# Fitting an antibody to NrdH-redoxin

How does an antibody grip a patch where exposed hydrophobic rings sit beside charged side chains and polar loops? That is the problem on NrdH-redoxin from Thermoplasmata: covering the rings can pay, but polar groups stripped of water need new partners. All structures and outcomes here reflect a prediction model's view of the interface, not laboratory measurements.

Target, possibly one domain of the protein: MLRTDEVLSAKPLGEDGFSTGSSKVVIYTSEGCPWCARTKQYLKSKGVSFKEINVSKNPAAIQDMIRVSGQTGTPVTVIKGQAVVGFDTARLDALLG

Starting antibody Fv: VH: EVQLVESGGGLIQPGGSLRLSCVVSGFTVSSYYMSWIRQAPGKGLEWVSVIARDGYTLYADSVKGRFTISRDSSQNTLYLQMNSLRAEDTAVYYCARFEDYFDAWGQGTLVTVSS VL: DIQMTQSPSPLSASVGDRVTITCQASQDILKFVNWYQQKPGKAPKLLIHDATKLQAGVPSRFSGSGSGTDFTFTISSLQPEDIATYYCQQDHSFRATFGGGTKVEIK

Computed backbone of the complex, before any changes:
């Protein structure tokens, strides 16, 4: 389980890096979520590596998802410390560079 | 065989409340994203609300705070609680199953809100 | 929300004509457009999903094309039973939106 603070640290970062030495893309998903599947497929098509946290299988992760996104709907994609709620290709593209 | 049957529509005065029901068969109501979609007389289709498999809900801005989507898996039924009804809520209300697209719809139930 | 602008509306055509209906999304929605047929007094019926994919049991005279923002629905040879209103709908967003509809009438 990825802790939200490993991805969404408030540390002043210039690039996509964090104090742990790497910038990660994390996606919070739930079971049977069509937009979660679409988001993962989209990220793969862009050559983006990501960690998946399935909140149906790990309910404790819901608190982290709420902290970073302010809501409980999946998917939530965290890129460079920012949460993208839902399948939002414009927002994903902007954050991926 | 997949079936969805709506009920609970009728004539109501502005400010009133109604609860719509959608009894489903051929699948379990909690196994799919389920939506309410409405159509005012002579007008187009408007999405109203969705409930996800995990219970997450979302509403169109025009109904947020007044309508509540819910379900009861033991009765295999989707609900729409409609409060503070307005004339512009007059429509046929459809329930629909979402499996990457709205692949199954009920016949609709008419809600008329008028003085 | 993503707006879907559908044209023409209404549309009159003769039996046997090719009918083309277009839909424009307010942003790039990739392939996530579906097309529905609605006959008077009936619920909508899904004909095409993911811009181009025909639902099982739907006649081959129906087709769809496009990606991004511009999508087209075509009836290759209009039949009397195709009198209906047709809707495009996007589900790129969780908040589904529909086009305004195209009522197809026989001249």
């Amino acid at each position: 389980m990825l802790r939200t603070d490993e991805v969404l640290s408030a540390k002043p970062l210039g690039e996509d890096g964090f104090s742990t030495g790497s910038s990660k893309v994390v996606i919070y998903t739930s079971e049977g979520c069509p937009w979660c599947a679409r988001t993962k497929q989209y990220l793969k098509s862009k050559g983006v590596s990501f960690k998946e946290i399935n909140v149906s299988k790990n309910p404790a992760a819901i608190q982290d998802m709420i902290r970073v996104s302010g809501q409980t709907g999946t998917p939530v994609t965290v890129i460079k410390g920012q949460a993208v709620v839902g399948f939002d290709t414009a927002r994903l593209d902007a954050l991926l560079g | 065989e997949v079936q969805l049957v709506e009920s609970g529509g009728g004539l109501i005065q502005p400010g009133g409340s109604l609860r719509l029901s959608c009894v489903v068969s051929g699948f379990t109501v909690s196994s799919y994203y389920m939506s309410w979609i409405r159509q005012a007389p002579g007008k187009g289709l408007e999405w109203v609300s969705v409930i996800a498999r995990d219970g997450y809900t979302l509403y169109a801005d025009s109904v947020k705070g007044r309508f509540t989507i819910s379900r009861d898996s033991s009765q295999n039924t989707l609900y729409l609680q409609m409060n503070s009804l307005r004339a512009e809520d007059t429509a046929v209300y459809y329930c629909a199953r979402f499996e990457d697209y709205f692949d199954a719809w009920g016949q609709g139930t008419l809600v008329t809100v008028s003085s | 929300d993503i707006q879907m602008t559908q044209s023409p509306s209404p549309l009159s055509a003769s039996v046997g004509d090719r009918v083309t209906i277009t839909c424009q999304a307010s942003q790039d929605i990739l392939k996530f457009v579906n097309w529905y047929q609605q006959k008077p007094g009936k619920a909508p019926k899904l004909l095409i999903h993911d811009a181009t994919k025909l639902q099982a049991g739907v006649p081959s005279r129906f087709s769809g094309s496009g990606s991004g923002t511009d999508f087209t629905f075509t009836i290759s040879s209009l039949q009397p039973e195709d009198i209906a209103t047709y809707y495009c709908q996007q589900d790129h967003s969780f908040r589904a939106t529909f086009g305004g509809g195209t009522k197809v009438e026989i001249k």

Numbering is sequential along each chain. Each step mutates the incumbent, the best design so far, and is compared with it.

## Step 1: Heavy-chain Tyr33 to Leu

With Leu replacing Tyr33 in CDR-H1, the antibody is expected to be a much weaker binder. Tyrosine lies against the target's Cys33, Pro34 and Trp35, whereas the mutant cannot be placed reliably. Leucine's short, branched chain probably cannot substitute for a flat ring.

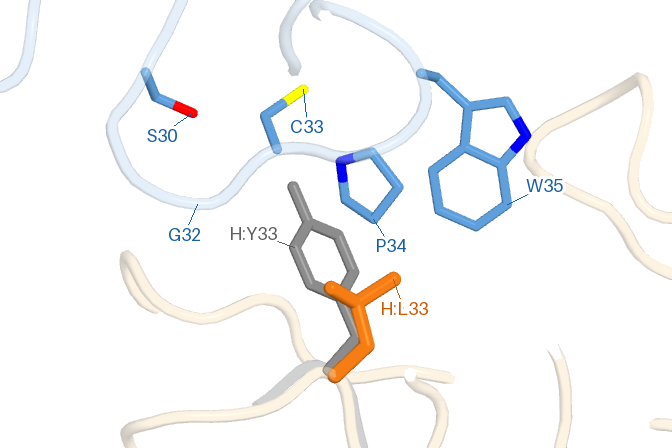
Heavy-chain Tyr33 (old, gray) to Leu (new, orange), overlaid on the earlier pose near target Cys33, Pro34 and Trp35 (blue). The close-ups each come from a single predicted structure, whose polar contacts are dashed; some don't hold up in repeat predictions, and the text doesn't count them.

## Step 2: Heavy-chain Tyr33 to Glu

Mutating Tyr33 to Glu brings a large predicted loss. Again the model settles on no dependable pose. Besides removing the ring, this would bring a charge to a largely nonpolar patch of the target.

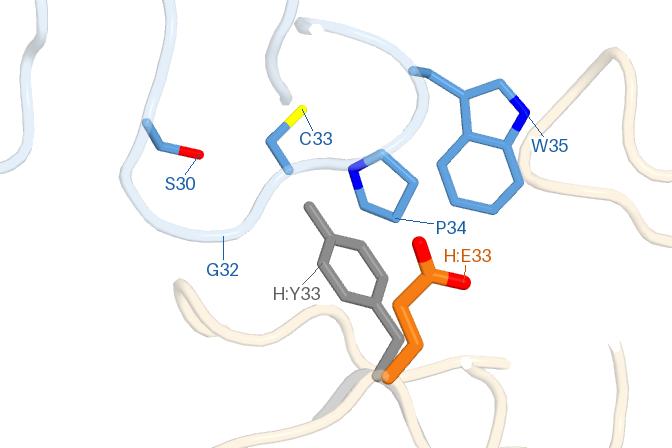
Heavy-chain Tyr33 to Glu, overlaid on the earlier pose near target Cys33, Pro34 and Trp35.

## Step 3: Heavy-chain Tyr56 to Phe

Tyr56 to Phe, in CDR-H2, is a predicted gain and becomes the incumbent. Both rings rest on target Thr72 and Gly73, so the contacts do not explain the difference. The hydroxyl has no hydrogen bond to the target, and removing it may save a desolvation cost.

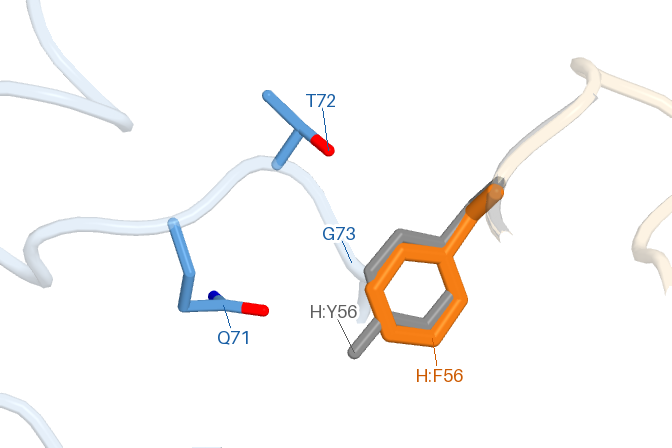
Heavy-chain Tyr56 to Phe beside target Thr72 and Gly73.

## Step 4: Heavy-chain Phe98 to Tyr

In CDR-H3, Phe98 to Tyr is predicted to destabilize the complex. The ring keeps its packing on target Pro34 and Trp35 and adds a hydrogen bond to target Arg38. That arginine already pairs with heavy-chain Asp100 and light-chain Asp91, so the hydroxyl may crowd an occupied site.

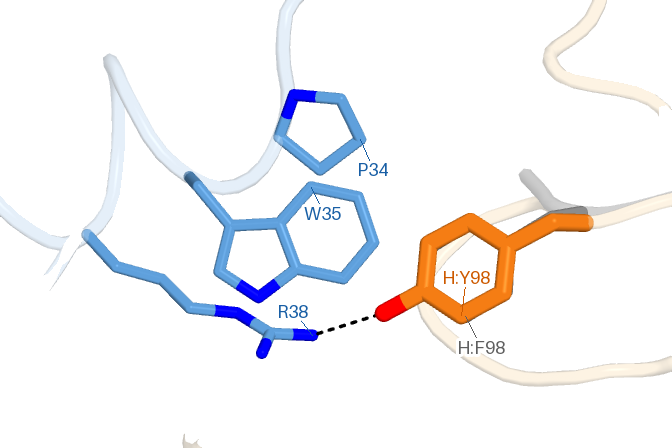
Heavy-chain Phe98 to Tyr with target Pro34, Trp35 and Arg38.

## Step 5: Light-chain Leu30 to His

Changing Leu30 to His in CDR-L1 is predicted to be very harmful. Leucine touches target Tyr42 and Phe87; histidine instead meets and hydrogen-bonds to target Thr89, and the pose moves. The polar contact seems a poor trade for hydrophobic packing.

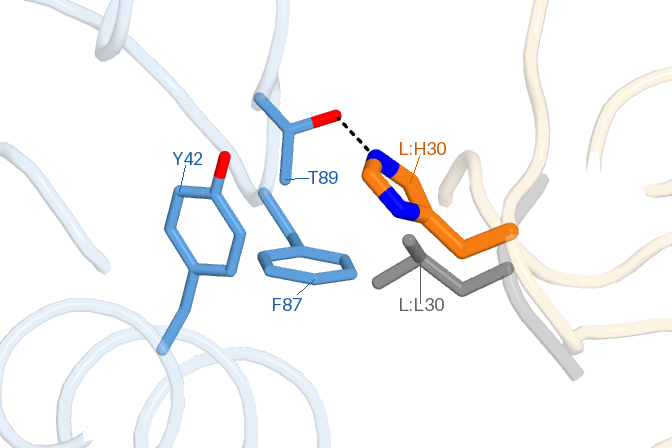
Light-chain Leu30 to His with target Tyr42, Phe87 and Thr89.

## Step 6: Heavy-chain Arg53 to Trp

The CDR-H2 mutation Arg53 to Trp is far inferior by the score. Arginine touches target Gly32, while tryptophan touches both Gly32 and Glu31. Despite that wider contact, a rigid indole may suit this acidic loop less than a flexible cation does.

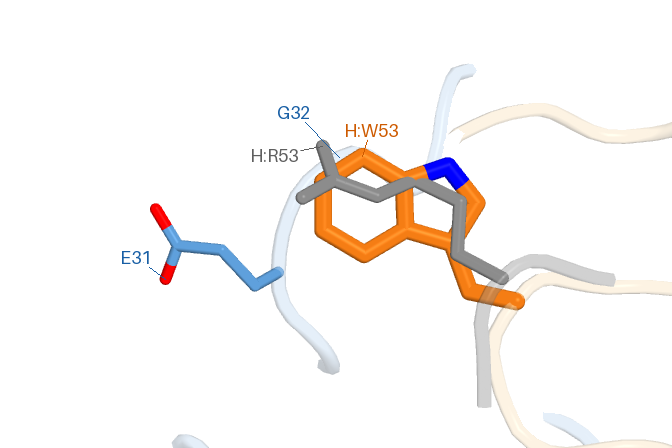
Heavy-chain Arg53 to Trp beside target Glu31 and Gly32.

## Step 7: Light-chain Ser93 to Leu

Ser93 to Leu, in CDR-L3, is predicted to destabilize the complex severely. Serine only grazes target Trp35, yet with leucine the docking becomes uncertain. Perhaps there is no room for the bulk, or the loop changes shape.

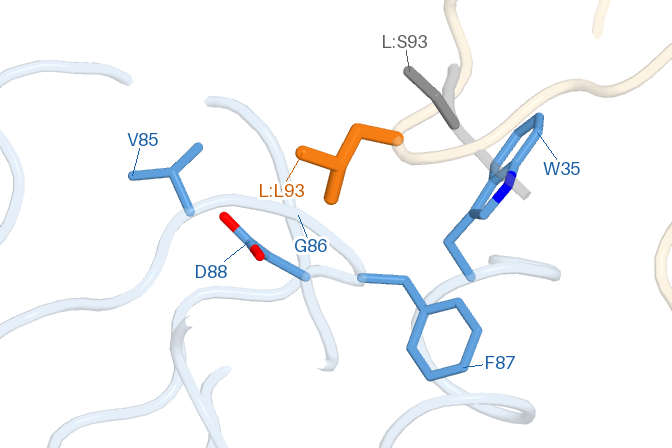
Light-chain Ser93 to Leu, overlaid on the earlier pose near target Trp35 and Phe87.

## Step 8: Heavy-chain Tyr33 to Met

Swapping Tyr33 for Met gives another large predicted loss. No trustworthy pose emerges to replace tyrosine's fit on target Cys33, Pro34 and Trp35. Leu, Glu and Met differ in shape and charge, so the missing phenol ring is the likeliest common cause.

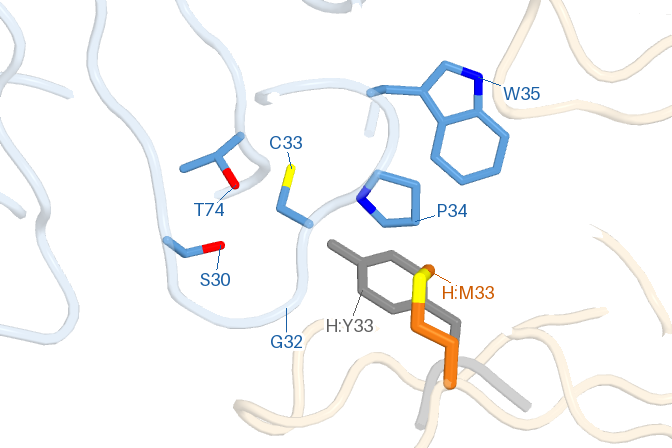
Heavy-chain Tyr33 to Met near target Cys33, Pro34 and Trp35.

## Step 9: Heavy-chain Phe56 to Gly

The Phe56 to Gly mutant is expected to be a far weaker binder. Packing on target Thr72 and Gly73 disappears, with no consistent contact in its place. Glycine probably leaves this surface uncovered and may also loosen CDR-H2.

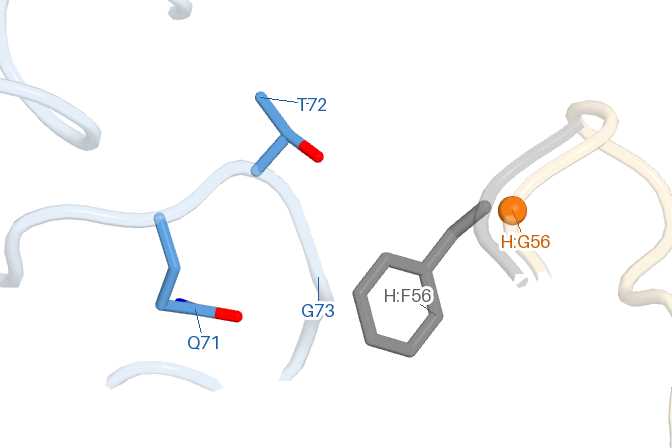
Heavy-chain Phe56 to Gly beside target Thr72 and Gly73.

## Step 10: Light-chain His92 to Lys

His92 to Lys, in CDR-L3, is predicted to stabilize the complex and is carried forward. Lysine preserves histidine's backbone hydrogen bond to target Trp35, packing on Phe87 and hydrogen bond to Thr89. It also packs against Thr89 and hydrogen-bonds to the Phe87 backbone, plausibly through its longer reach. This apparently outweighs light-chain Leu30 losing touch with target Tyr42.

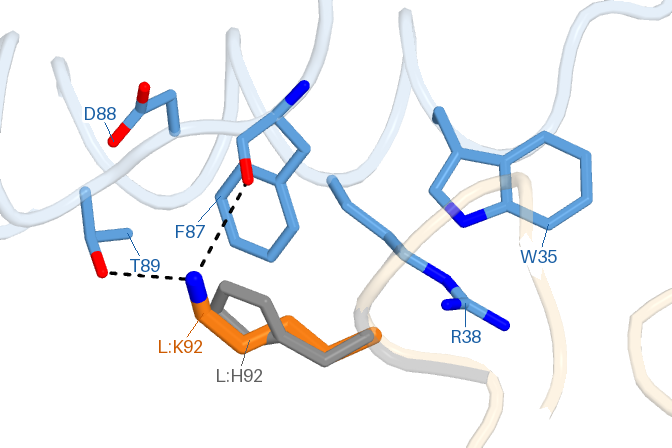
Light-chain His92 to Lys with target Trp35, Phe87 and Thr89.

## Step 11: Light-chain Lys92 to Met

A large predicted loss follows when Lys92 becomes Met. The backbone bond to target Trp35 and packing on Phe87 survive, but the Phe87 backbone bond and all contact with Thr89 go. Elsewhere, heavy-chain Phe56 and Leu58 meet target Leu2, and heavy-chain Asp61 forms a salt bridge with target Arg3, without compensating. Position 92 seems to need a hydrogen-bond donor, which His and Lys both supply.

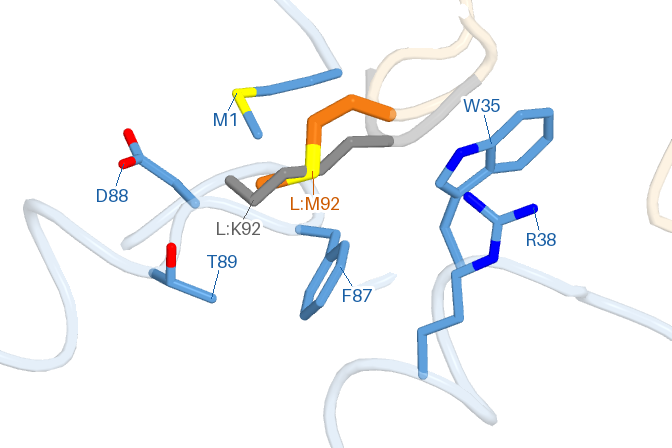
Light-chain Lys92 to Met with target Trp35, Phe87 and Thr89.

## Step 12: Heavy-chain Phe56 to Ile

Replacing Phe56 with Ile is predicted to be harmful. Isoleucine holds on to target Thr72 but loses Gly73. Alongside the Tyr and Gly results, this suggests that a flat ring best covers the backbone exposed at the target's glycine.

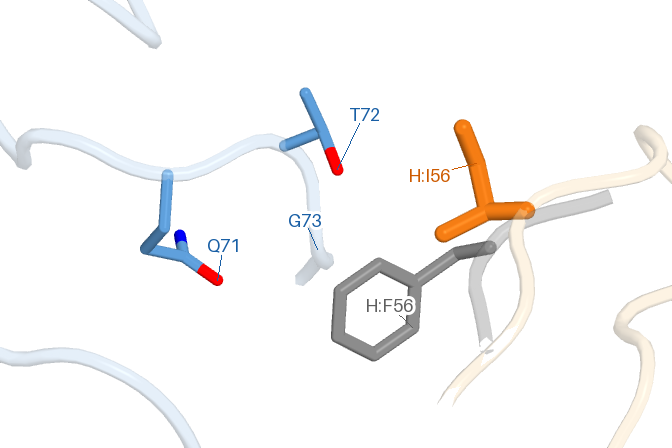
Heavy-chain Phe56 to Ile beside target Thr72 and Gly73.

## Step 13: Light-chain Phe32 to Tyr

Phe32 to Tyr, in CDR-L1, is predicted to be harmless but no real improvement, so Phe stays. Either ring sits against target Arg38 and Phe87, and the hydroxyl appears to be tolerated without contributing.

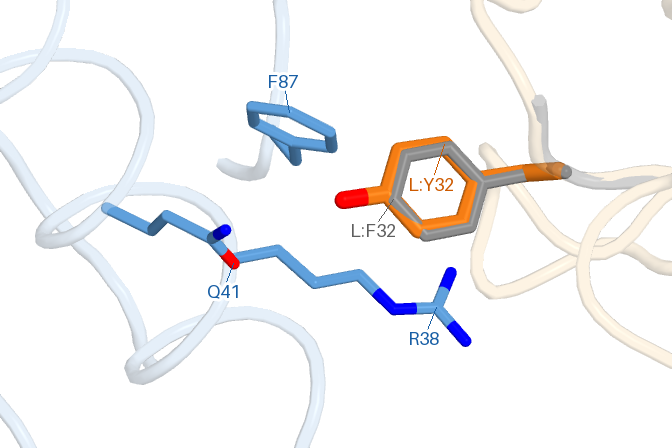
Light-chain Phe32 to Tyr with target Arg38 and Phe87.

## Step 14: Heavy-chain Phe98 to Met

Phe98 to Met is predicted to destabilize the complex badly. Phenylalanine covers target Pro34 and Trp35, but methionine leaves the model unsure of the pose. Given Tyr's milder penalty, the site appears to prefer a ring, ideally without a hydroxyl.

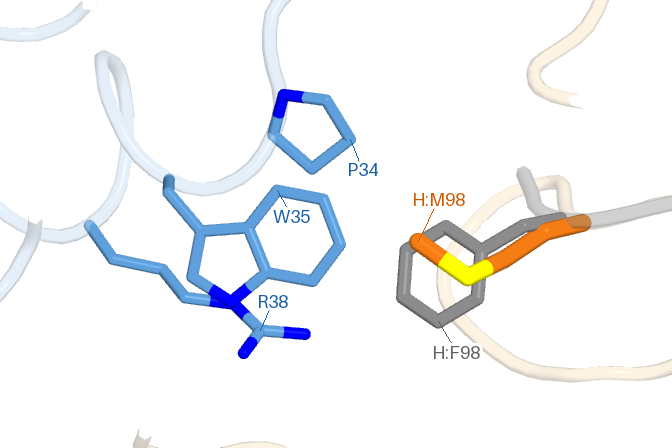
Heavy-chain Phe98 to Met, overlaid on the earlier pose near target Pro34, Trp35 and Arg38.

## Step 15: Light-chain Phe94 to Ile

Phe94 to Ile, in CDR-L3, is superior by the score and takes over as incumbent. Both side chains lean on target Trp35, so the contacts offer no explanation. The more compact isoleucine may simply fit better beside the indole.

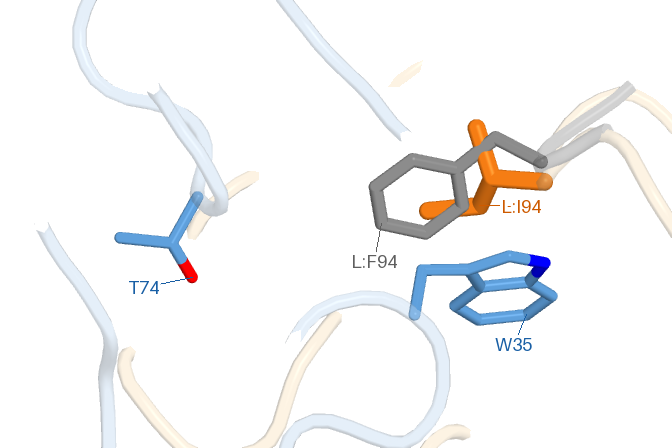
Light-chain Phe94 to Ile with target Trp35 and Thr74.

## Step 16: Light-chain Asp91 to Ala

Trimming Asp91 to Ala in CDR-L3 is predicted to be very harmful. The backbone hydrogen bond to target Arg38 remains, but the salt bridge to it and the backbone bond to target Trp35 vanish. The pose changes, and light-chain Lys92 loses its bond to the target's Phe87 backbone. The carboxylate probably anchors the loop.

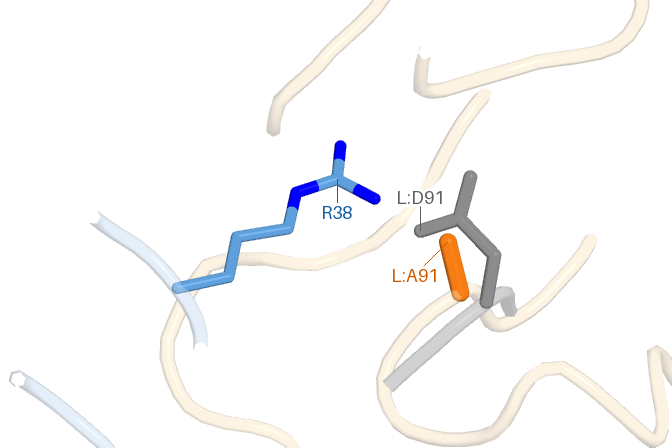
Light-chain Asp91 to Ala at target Arg38, with the old antibody overlaid on the new pose.

## What this target wants

The best design carries heavy-chain Tyr56 to Phe, light-chain His92 to Lys and light-chain Phe94 to Ile. It is expected to be a much stronger binder than the starting antibody, and its interface is modelled with confidence.

Final design: VH: EVQLVESGGGLIQPGGSLRLSCVVSGFTVSSYYMSWIRQAPGKGLEWVSVIARDGFTLYADSVKGRFTISRDSSQNTLYLQMNSLRAEDTAVYYCARFEDYFDAWGQGTLVTVSS VL: DIQMTQSPSPLSASVGDRVTITCQASQDILKFVNWYQQKPGKAPKLLIHDATKLQAGVPSRFSGSGSGTDFTFTISSLQPEDIATYYCQQDKSIRATFGGGTKVEIK

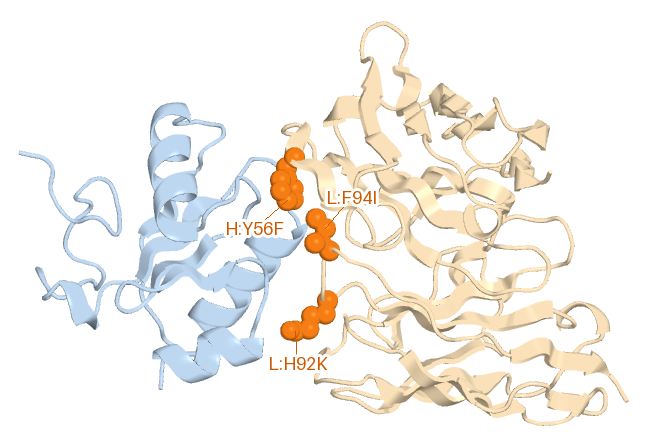
The final complex, with the target pale blue, the antibody pale orange and side chains that differ from the start as orange spheres.

On the heavy chain, the predictions favor rings: Tyr33 and Phe98 against target Pro34 and Trp35, and Phe56 over target Thr72 and Gly73. They also favor flexible, positive Arg53 beside target Glu31 and Gly32.

On the light chain, they favor acidic Asp91 at target Arg38, where heavy-chain Asp100, never mutated, also forms a salt bridge. Position 92 does best with a long donor, Lys, reaching target Phe87 and Thr89. Hydrophobic Leu30 and either Phe or Tyr at 32 cover target Phe87, while small Ser93 and compact Ile94 suit the region near target Trp35.

The predictions argue against removing those heavy-chain rings or adding hydroxyls at heavy-chain 56 and 98. They also disfavor bulk at light-chain 93 and nonpolar replacements at light-chain 91 and 92. Be wary of judging a mutation by a new contact alone: heavy-chain Tyr98, heavy-chain Trp53 and light-chain His30 each make one, and each is a predicted loss.